The target is an HMA domain-containing protein from Rotaria sp. Silwood2.

Target sequence: MNEFLSTSINDDTETCFVSITGMTCASCVDSIQRNLSKVEGIHSVSVALLSHKAEIKFNPEYIIPSQIAYLINELGFRAEILDTMDNDVDFIDLHV

Starting minibinder sequence: PPLPTVTLPVVARLDENGRPNEEFLRAVVAAARRYPDSELIRAEYTLEEDGRTYPNRSLFIRRLSPNLVEMQFRGRTILIRIIQ

Predicted complex (target, then binder):
């Protein structure tokens, strides 16, 4: 990693936004940030308590938004991914 | 607890629609069958694309039913229907 160029390029970094309900205090925010920051593939977590939202930067080769929502749910909060992707499900028949 | 992680022994090669080769899909299915239904698994693989090799890639797999495997692959959802 080049020390003076690393701030502008992360080839496998994506951003998702999450709606988080059930956050009633600053300790909830701290809990979410601490627990998610330990997860492989999560680069940053920024939680806005009053807006009930979080911005999460992650490496999609290590973790996906549905897993991130799952982890937040495991902490006791309700998470919904806000960035609606145009995901046509691709069906592949595999003959064994 | 960390996700179960496996290494796929087959290199992924993509067709013109971004679908991986059949041998790769068989490896994905084999990996998914080692774990209970709905358990999320991280699989590591190597991608070959345009004559270049990209190691240390990951995808996510879960078996939705005995004959249906979901994979999250390069930002896409692919459902693999197993036909016997």

All structures and outcomes here are computed predictions, and none has been measured in an experiment.

Does Arg57Leu + Leu79Ala make the binder–target association less stable? Binder Arg57 has no steady contact with the target, while Leu79 rests against target Val89 and Phe91 and forms backbone hydrogen bonds with Asp90 and Ile92.

Result: No, the predicted association becomes far more stable, and this mutant becomes the working design. Ala79 keeps the backbone bonds and touches target Ala48 and Phe91. The binder shifts, bringing its Leu64 to target Leu49 and its Ser65 to target Asp30 and Gln33. A smaller side chain at 79 may allow this new seating, but Leu57, though still out of contact, could also contribute.

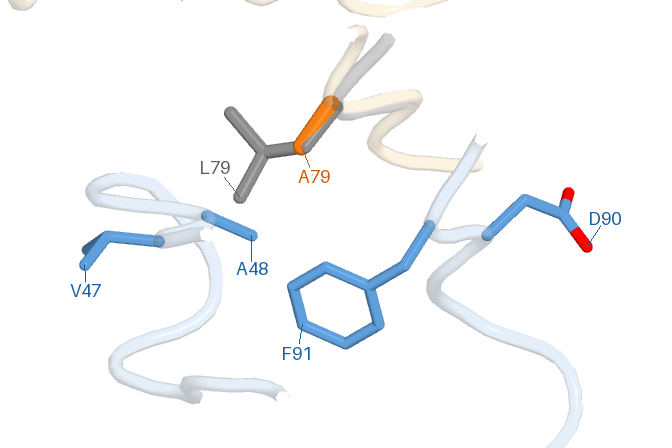
Leu79Ala near target Val47, Ala48, Asp90 and Phe91 (blue), with the old side chain gray, the new one orange and the old binder overlaid on the new pose. Only one of the repeated predictions is pictured each time, with dashes for its possible hydrogen bonds; the discussion ignores those that don't recur across predictions.

Would you expect Leu64Ile + Glu70Lys to make a better or a worse binder? Binder Leu64 nestles against target Ala26, Val29 and Leu49. Binder Glu70 lies against target Leu49 and Leu50 and hydrogen-bonds to their backbone.

Result: A far worse binder is predicted. The pose moves, and neither new residue holds a steady contact. Lysine cannot accept hydrogen bonds as glutamate does, and isoleucine branches closer to the backbone than leucine, so either change could spoil the fit.

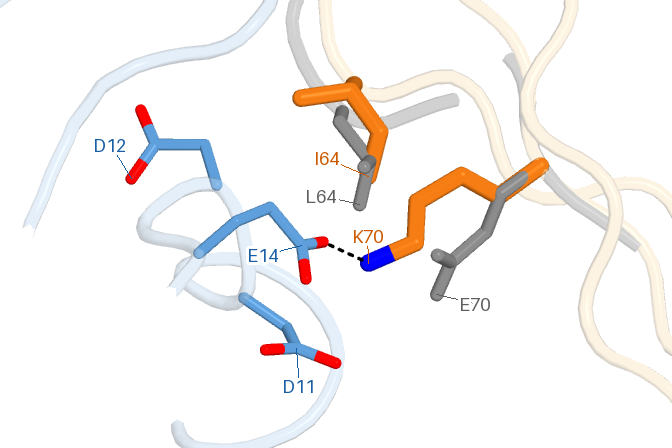
Leu64Ile + Glu70Lys with target Asp11, Asp12 and Glu14, the old binder overlaid on the new pose.

How does Leu64Ser + Ile82Leu compare with the working design in predicted affinity? Binder Leu64 covers the target's nonpolar patch of Ala26, Val29 and Leu49, and binder Ile82 touches target Val96.

Result: It falls far short in the prediction. Ser64 hydrogen-bonds to the backbone of target Leu49 but gives up the packing, while Leu82 touches target Leu94 as well as Val96. Uncovering the patch is a plausible cost, although the two changes are not separated.

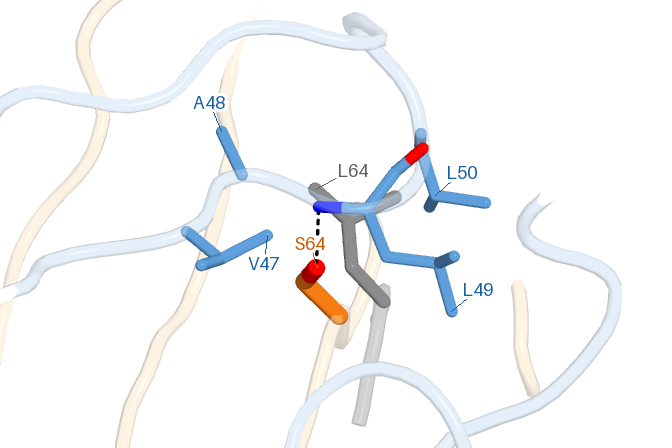
Leu64Ser near target Val47, Ala48, Leu49 and Leu50, the old binder overlaid on the new pose.

What does Thr77Tyr + Gln84Ala do to the strength of the complex? Binder Thr77 touches target Ala48, hydrogen-bonds to Ser51 and pairs its backbone with Asp88 and Asp90. Binder Gln84 only grazes target Val96.

Result: It greatly weakens the modelled complex. Tyr77 leans on target Leu50 and Ser51 without the threonine's hydrogen bonds, and Ala84 remains at the fringe. The contacts suggest that the ring is too bulky for the threonine's place, though this pair alone cannot establish it.

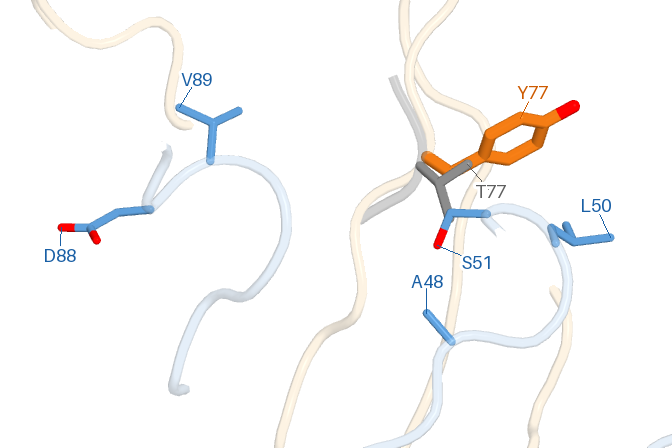
Thr77Tyr among target Ala48, Leu50, Ser51, Asp88 and Val89.

Is the Leu68Ser mutant a better binder than the working design? Binder Leu68 lies against target Gln33 and Val47.

Result: No, they are predicted to be on par, and the working design keeps its leucine. Ser68 loses the packing but hydrogen-bonds to target Gln33, which may be a roughly even trade.

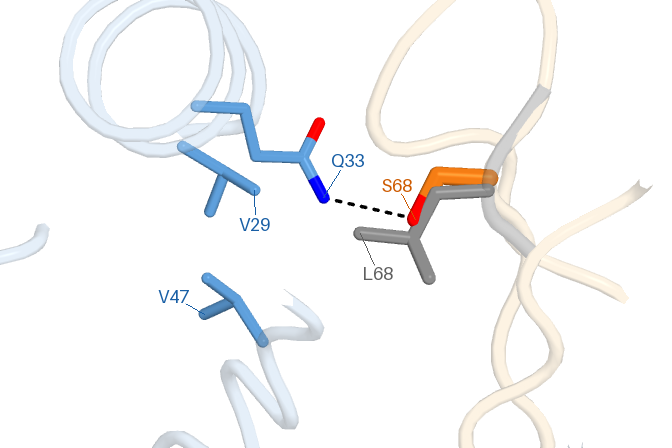
Leu68Ser beside target Val29, Gln33 and Val47.

Is Arg19Ile + Ile83Lys predicted to be the better binder here? Binder Arg19, in a loop, forms a salt bridge with target Asp90. Binder Ile83 touches target Asp93 and His95 and pairs its backbone with Leu94 and Val96.

Result: No, it is predicted to be far worse. The mutant cannot be placed reliably on the target, so its contacts are unknown. Isoleucine cannot form the salt bridge, and lysine may suit the strand less well, but either explanation is conjecture.

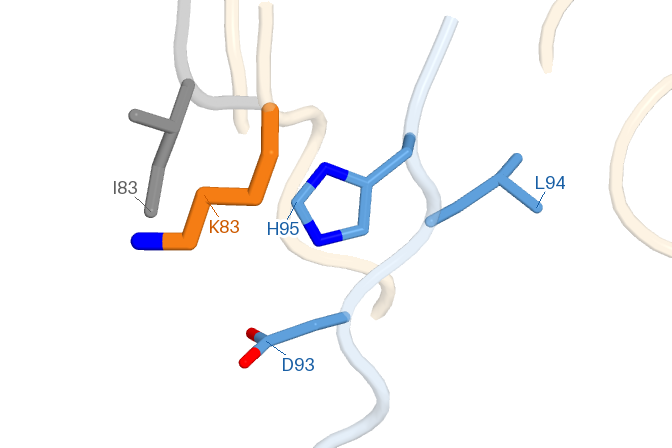
Ile83Lys with target Asp93, Leu94 and His95.

Does Val29Ile + Ile80Arg make the association less stable? The binder's Val29, in its helix, brushes target Leu94 and Val96, and its Ile80 presses against the same Leu94.

Result: Yes, the computed association is far less stable, and no dependable pose emerges. Putting a charge into the nonpolar contact with target Leu94 seems costly, though the larger helix residue may matter too.

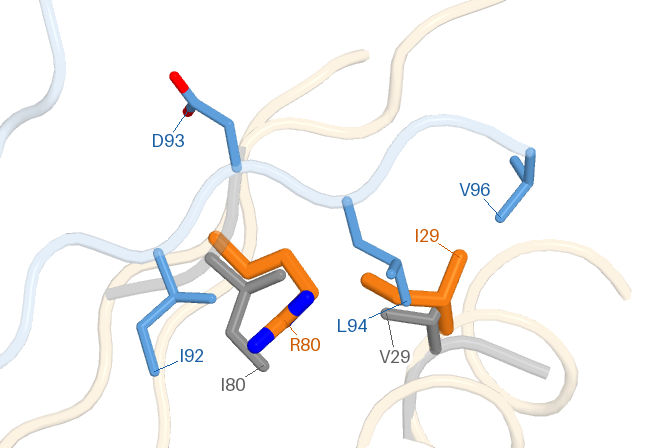
Val29Ile + Ile80Arg with target Ile92, Asp93, Leu94 and Val96.

Will Glu70Asp + Ile82Thr give us a better or a worse binder? Binder Glu70 holds the backbone of target Leu49 and Leu50, while binder Ile82 meets target Val96.

Result: A much worse binder, by prediction. Asp70 retains the hydrogen bond to target Leu49 but loses the one to Leu50 and the packing on both. Thr82 still touches target Val96. Aspartate may have the charge without the reach, although the more polar threonine could share the blame.

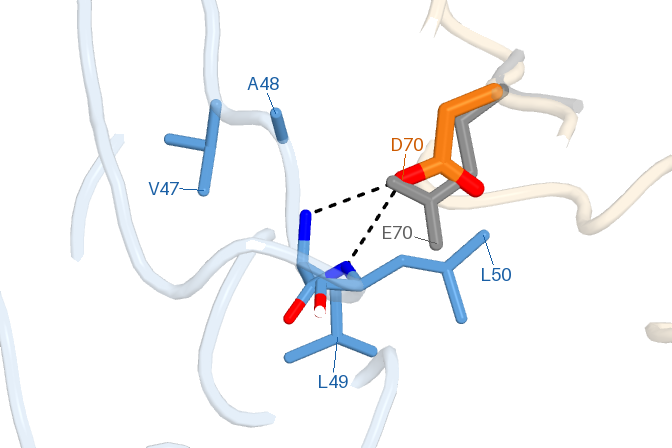
Glu70Asp beside target Val47, Ala48, Leu49 and Leu50.

How does the expected affinity of Arg76Glu compare with that of the working design? Binder Arg76 touches target Asn87, hydrogen-bonds to its backbone and forms a salt bridge with target Asp90.

Result: It is predicted to fall far short, and its position on the target is uncertain. Reversing the charge probably turns attraction to target Asp90 into repulsion.

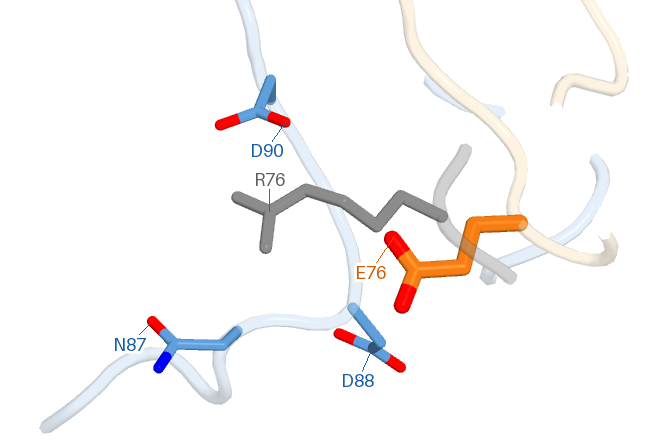
Arg76Glu near target Asn87, Asp88 and Asp90, the mutant overlaid on the earlier design's pose.

What does Glu70Ala alone do to the strength of the complex? It removes the binder carboxylate that bonds to the backbone of target Leu49 and Leu50.

Result: It sharply weakens the predicted complex. Ala70 makes no lasting contact, the binder shifts, and its Leu64 leaves target Val29 and Leu49. This single change suggests that the glutamate anchors the pose, consistent with the lysine and aspartate mutants.

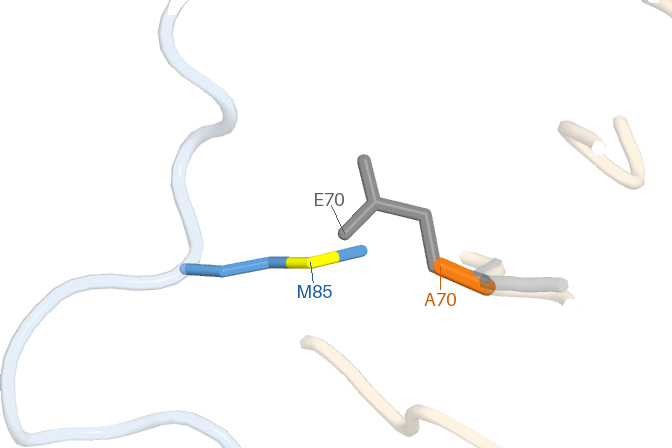
Glu70Ala with target Met85, the old binder overlaid on the new pose.

Is the Arg19Lys + Ile80Asn version a better binder than the working design? Binder Arg19 pairs with the charge of target Asp90, and binder Ile80 sits against target Leu94.

Result: No, it is predicted to be far poorer, with no trustworthy pose to inspect. Lysine keeps the positive charge, so suspicion falls on the polar asparagine, but neither change is tested alone.

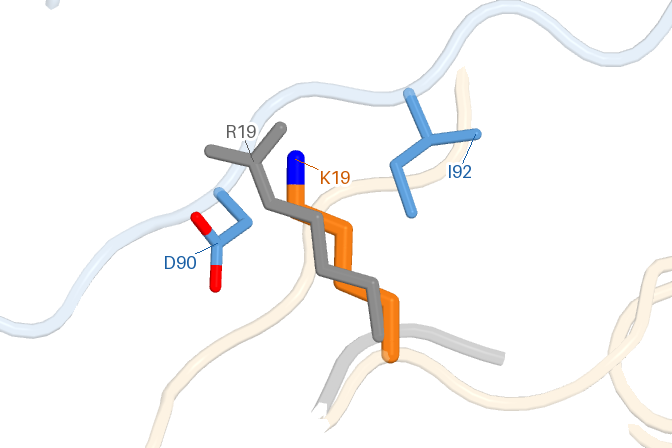
Arg19Lys with target Asp90 and Ile92.

Is Arg81Lys predicted to be the better binder here? Binder Arg81 hydrogen-bonds to target Ser46, forms a salt bridge with Asp93 and lies near the like charge of Lys57. Its backbone pairs with target Ile92 and Leu94.

Result: Yes, it is predicted to be better, and it becomes the working design. Lys81 keeps the backbone pairing and now hydrogen-bonds to target Ser44 and the backbone of Val45. These bonds, with less repulsion from target Lys57, may outweigh the lost salt bridge and Ser46 bond.

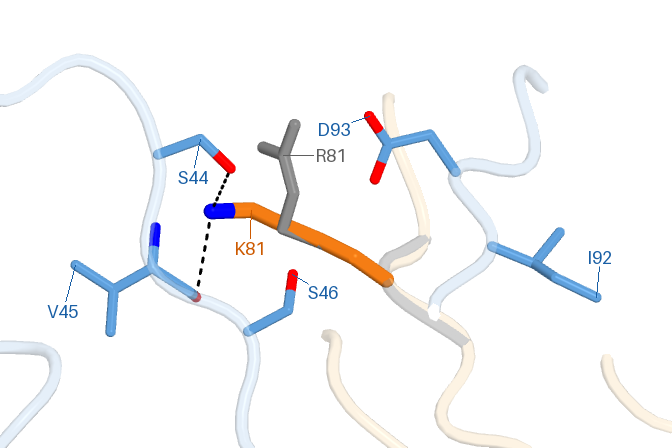
Arg81Lys among target Ser44, Val45, Ser46, Ile92 and Asp93.

Does Leu64Phe + Leu68Lys make the association less stable? In the new working design, binder Leu64 still covers target Ala26, Val29 and Leu49, and binder Leu68 touches target Val47.

Result: Yes, the modelled association becomes much less stable. Phe64 touches target Ala26, Leu49 and Leu50 but misses Val29, while Lys68 trades target Val47 for a hydrogen bond to Gln33. Serine made a similar trade at 68 harmlessly, which points tentatively to the ring.

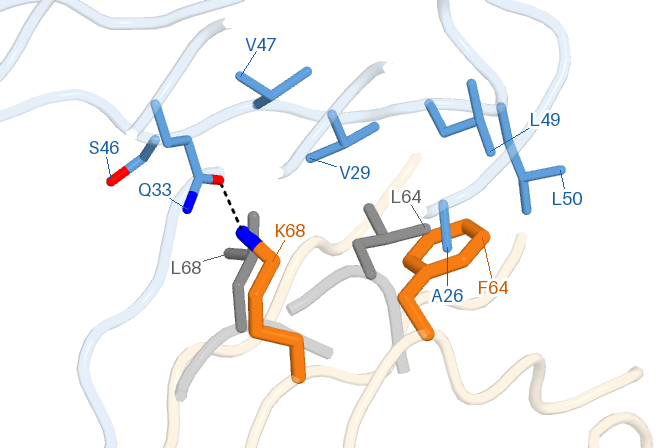
Leu64Phe + Leu68Lys with target Ala26, Val29, Gln33, Val47, Leu49 and Leu50.

Does Leu64Tyr by itself make a better or a worse binder? It replaces the same binder leucine over target Ala26, Val29 and Leu49.

Result: The prediction is a far worse binder. Tyr64 keeps target Ala26 and Leu49 but loses Val29, and binder Ser65 and Leu68 lose their holds on target Gln33 and Val47, respectively. Every replacement tried at 64 misses target Val29, so leucine's shape seems to matter more than sheer size.

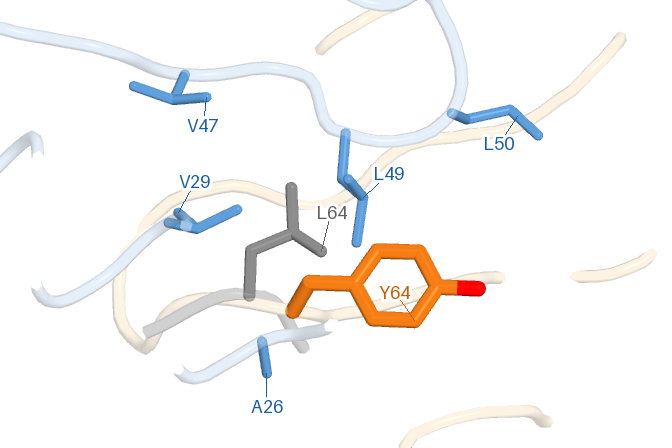
Leu64Tyr near target Ala26, Val29, Val47, Leu49 and Leu50.

How does Thr77Tyr on its own compare with the working design in computed affinity? Recall that binder Thr77 touches target Ala48 and hydrogen-bonds to Ser51, with its backbone paired to Asp88 and Asp90.

Result: It falls far below it in the prediction. This time Tyr77 keeps the backbone pairing and touches target Leu50, Ser51 and Val89, yet the Ala48 contact and Ser51 hydrogen bond are gone again. The tyrosine suffices for the loss, probably because this site suits a small polar side chain.

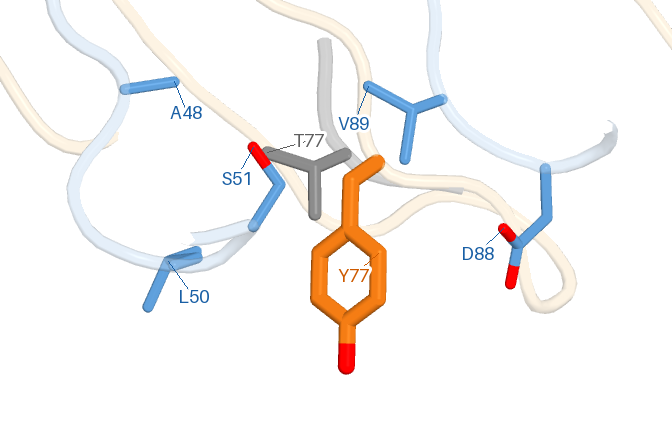
Thr77Tyr beside target Ala48, Leu50, Ser51, Asp88 and Val89.

What does Ser65Glu do to the strength of the complex? Binder Ser65 hydrogen-bonds to target Gln33.

Result: It is predicted to weaken it greatly. There is no reliable pose to explain why, but a longer, negative side chain may be crowded here or repelled by nearby target Asp30.

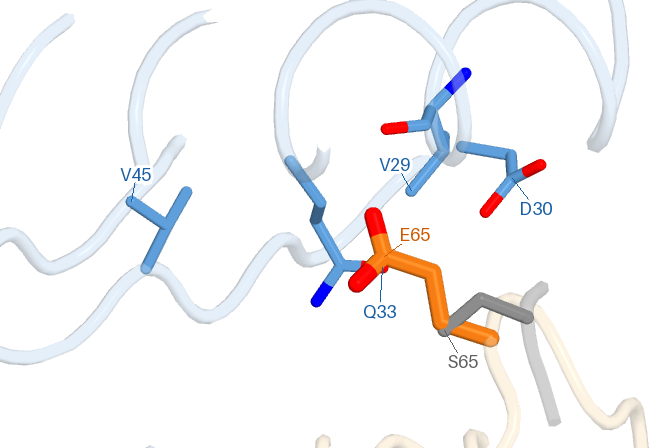
Ser65Glu near target Val29, Asp30, Gln33 and Val45, the mutant overlaid on the earlier design's pose.

The best design overall carries Arg57Leu + Leu79Ala + Arg81Lys. It is predicted to bind far better than the starting design, with a confidently modelled interface.

Final sequence: PPLPTVTLPVVARLDENGRPNEEFLRAVVAAARRYPDSELIRAEYTLEEDGRTYPNLSLFIRRLSPNLVEMQFRGRTIAIKIIQ

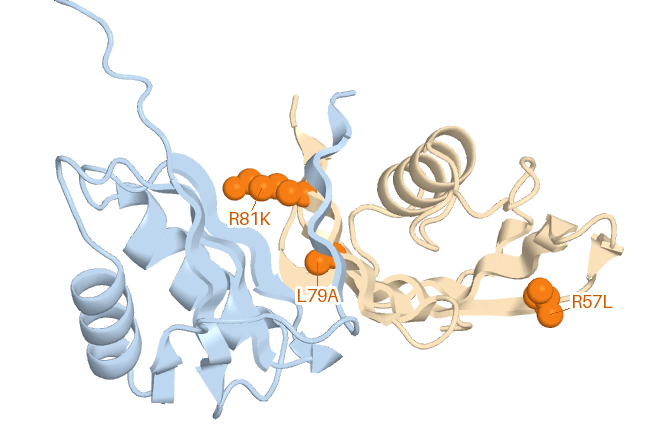
The whole final complex, with the target pale blue, the binder pale orange and the side chains of Arg57Leu + Leu79Ala + Arg81Lys as orange spheres.

So what does this target want from a binder? The predictions favor a binder strand, positions 76 to 83, paired backbone to backbone with target Asp88 through Val96. Along it, they favor positive Arg76 near target Asp90, compact Thr77 bonding to target Ser51, and lysine over arginine at 81. Small Ala79, nonpolar Ile80, Ile82 and Ile83, and the loop's Arg19 also belong to the favored interface, though their evidence comes from paired changes.

On the neighboring binder strands, the predictions favor Leu64 on the nonpolar patch, small polar Ser65 by target Gln33, and Glu70 reaching the backbone of target Leu49 and Leu50. Binder position 68 accepts leucine or serine. They disfavor aromatic rings at binder positions 64 and 77, negative charge at 65 and 76, shortening or removing the acid at 70 and, less certainly, polar or charged side chains at 80.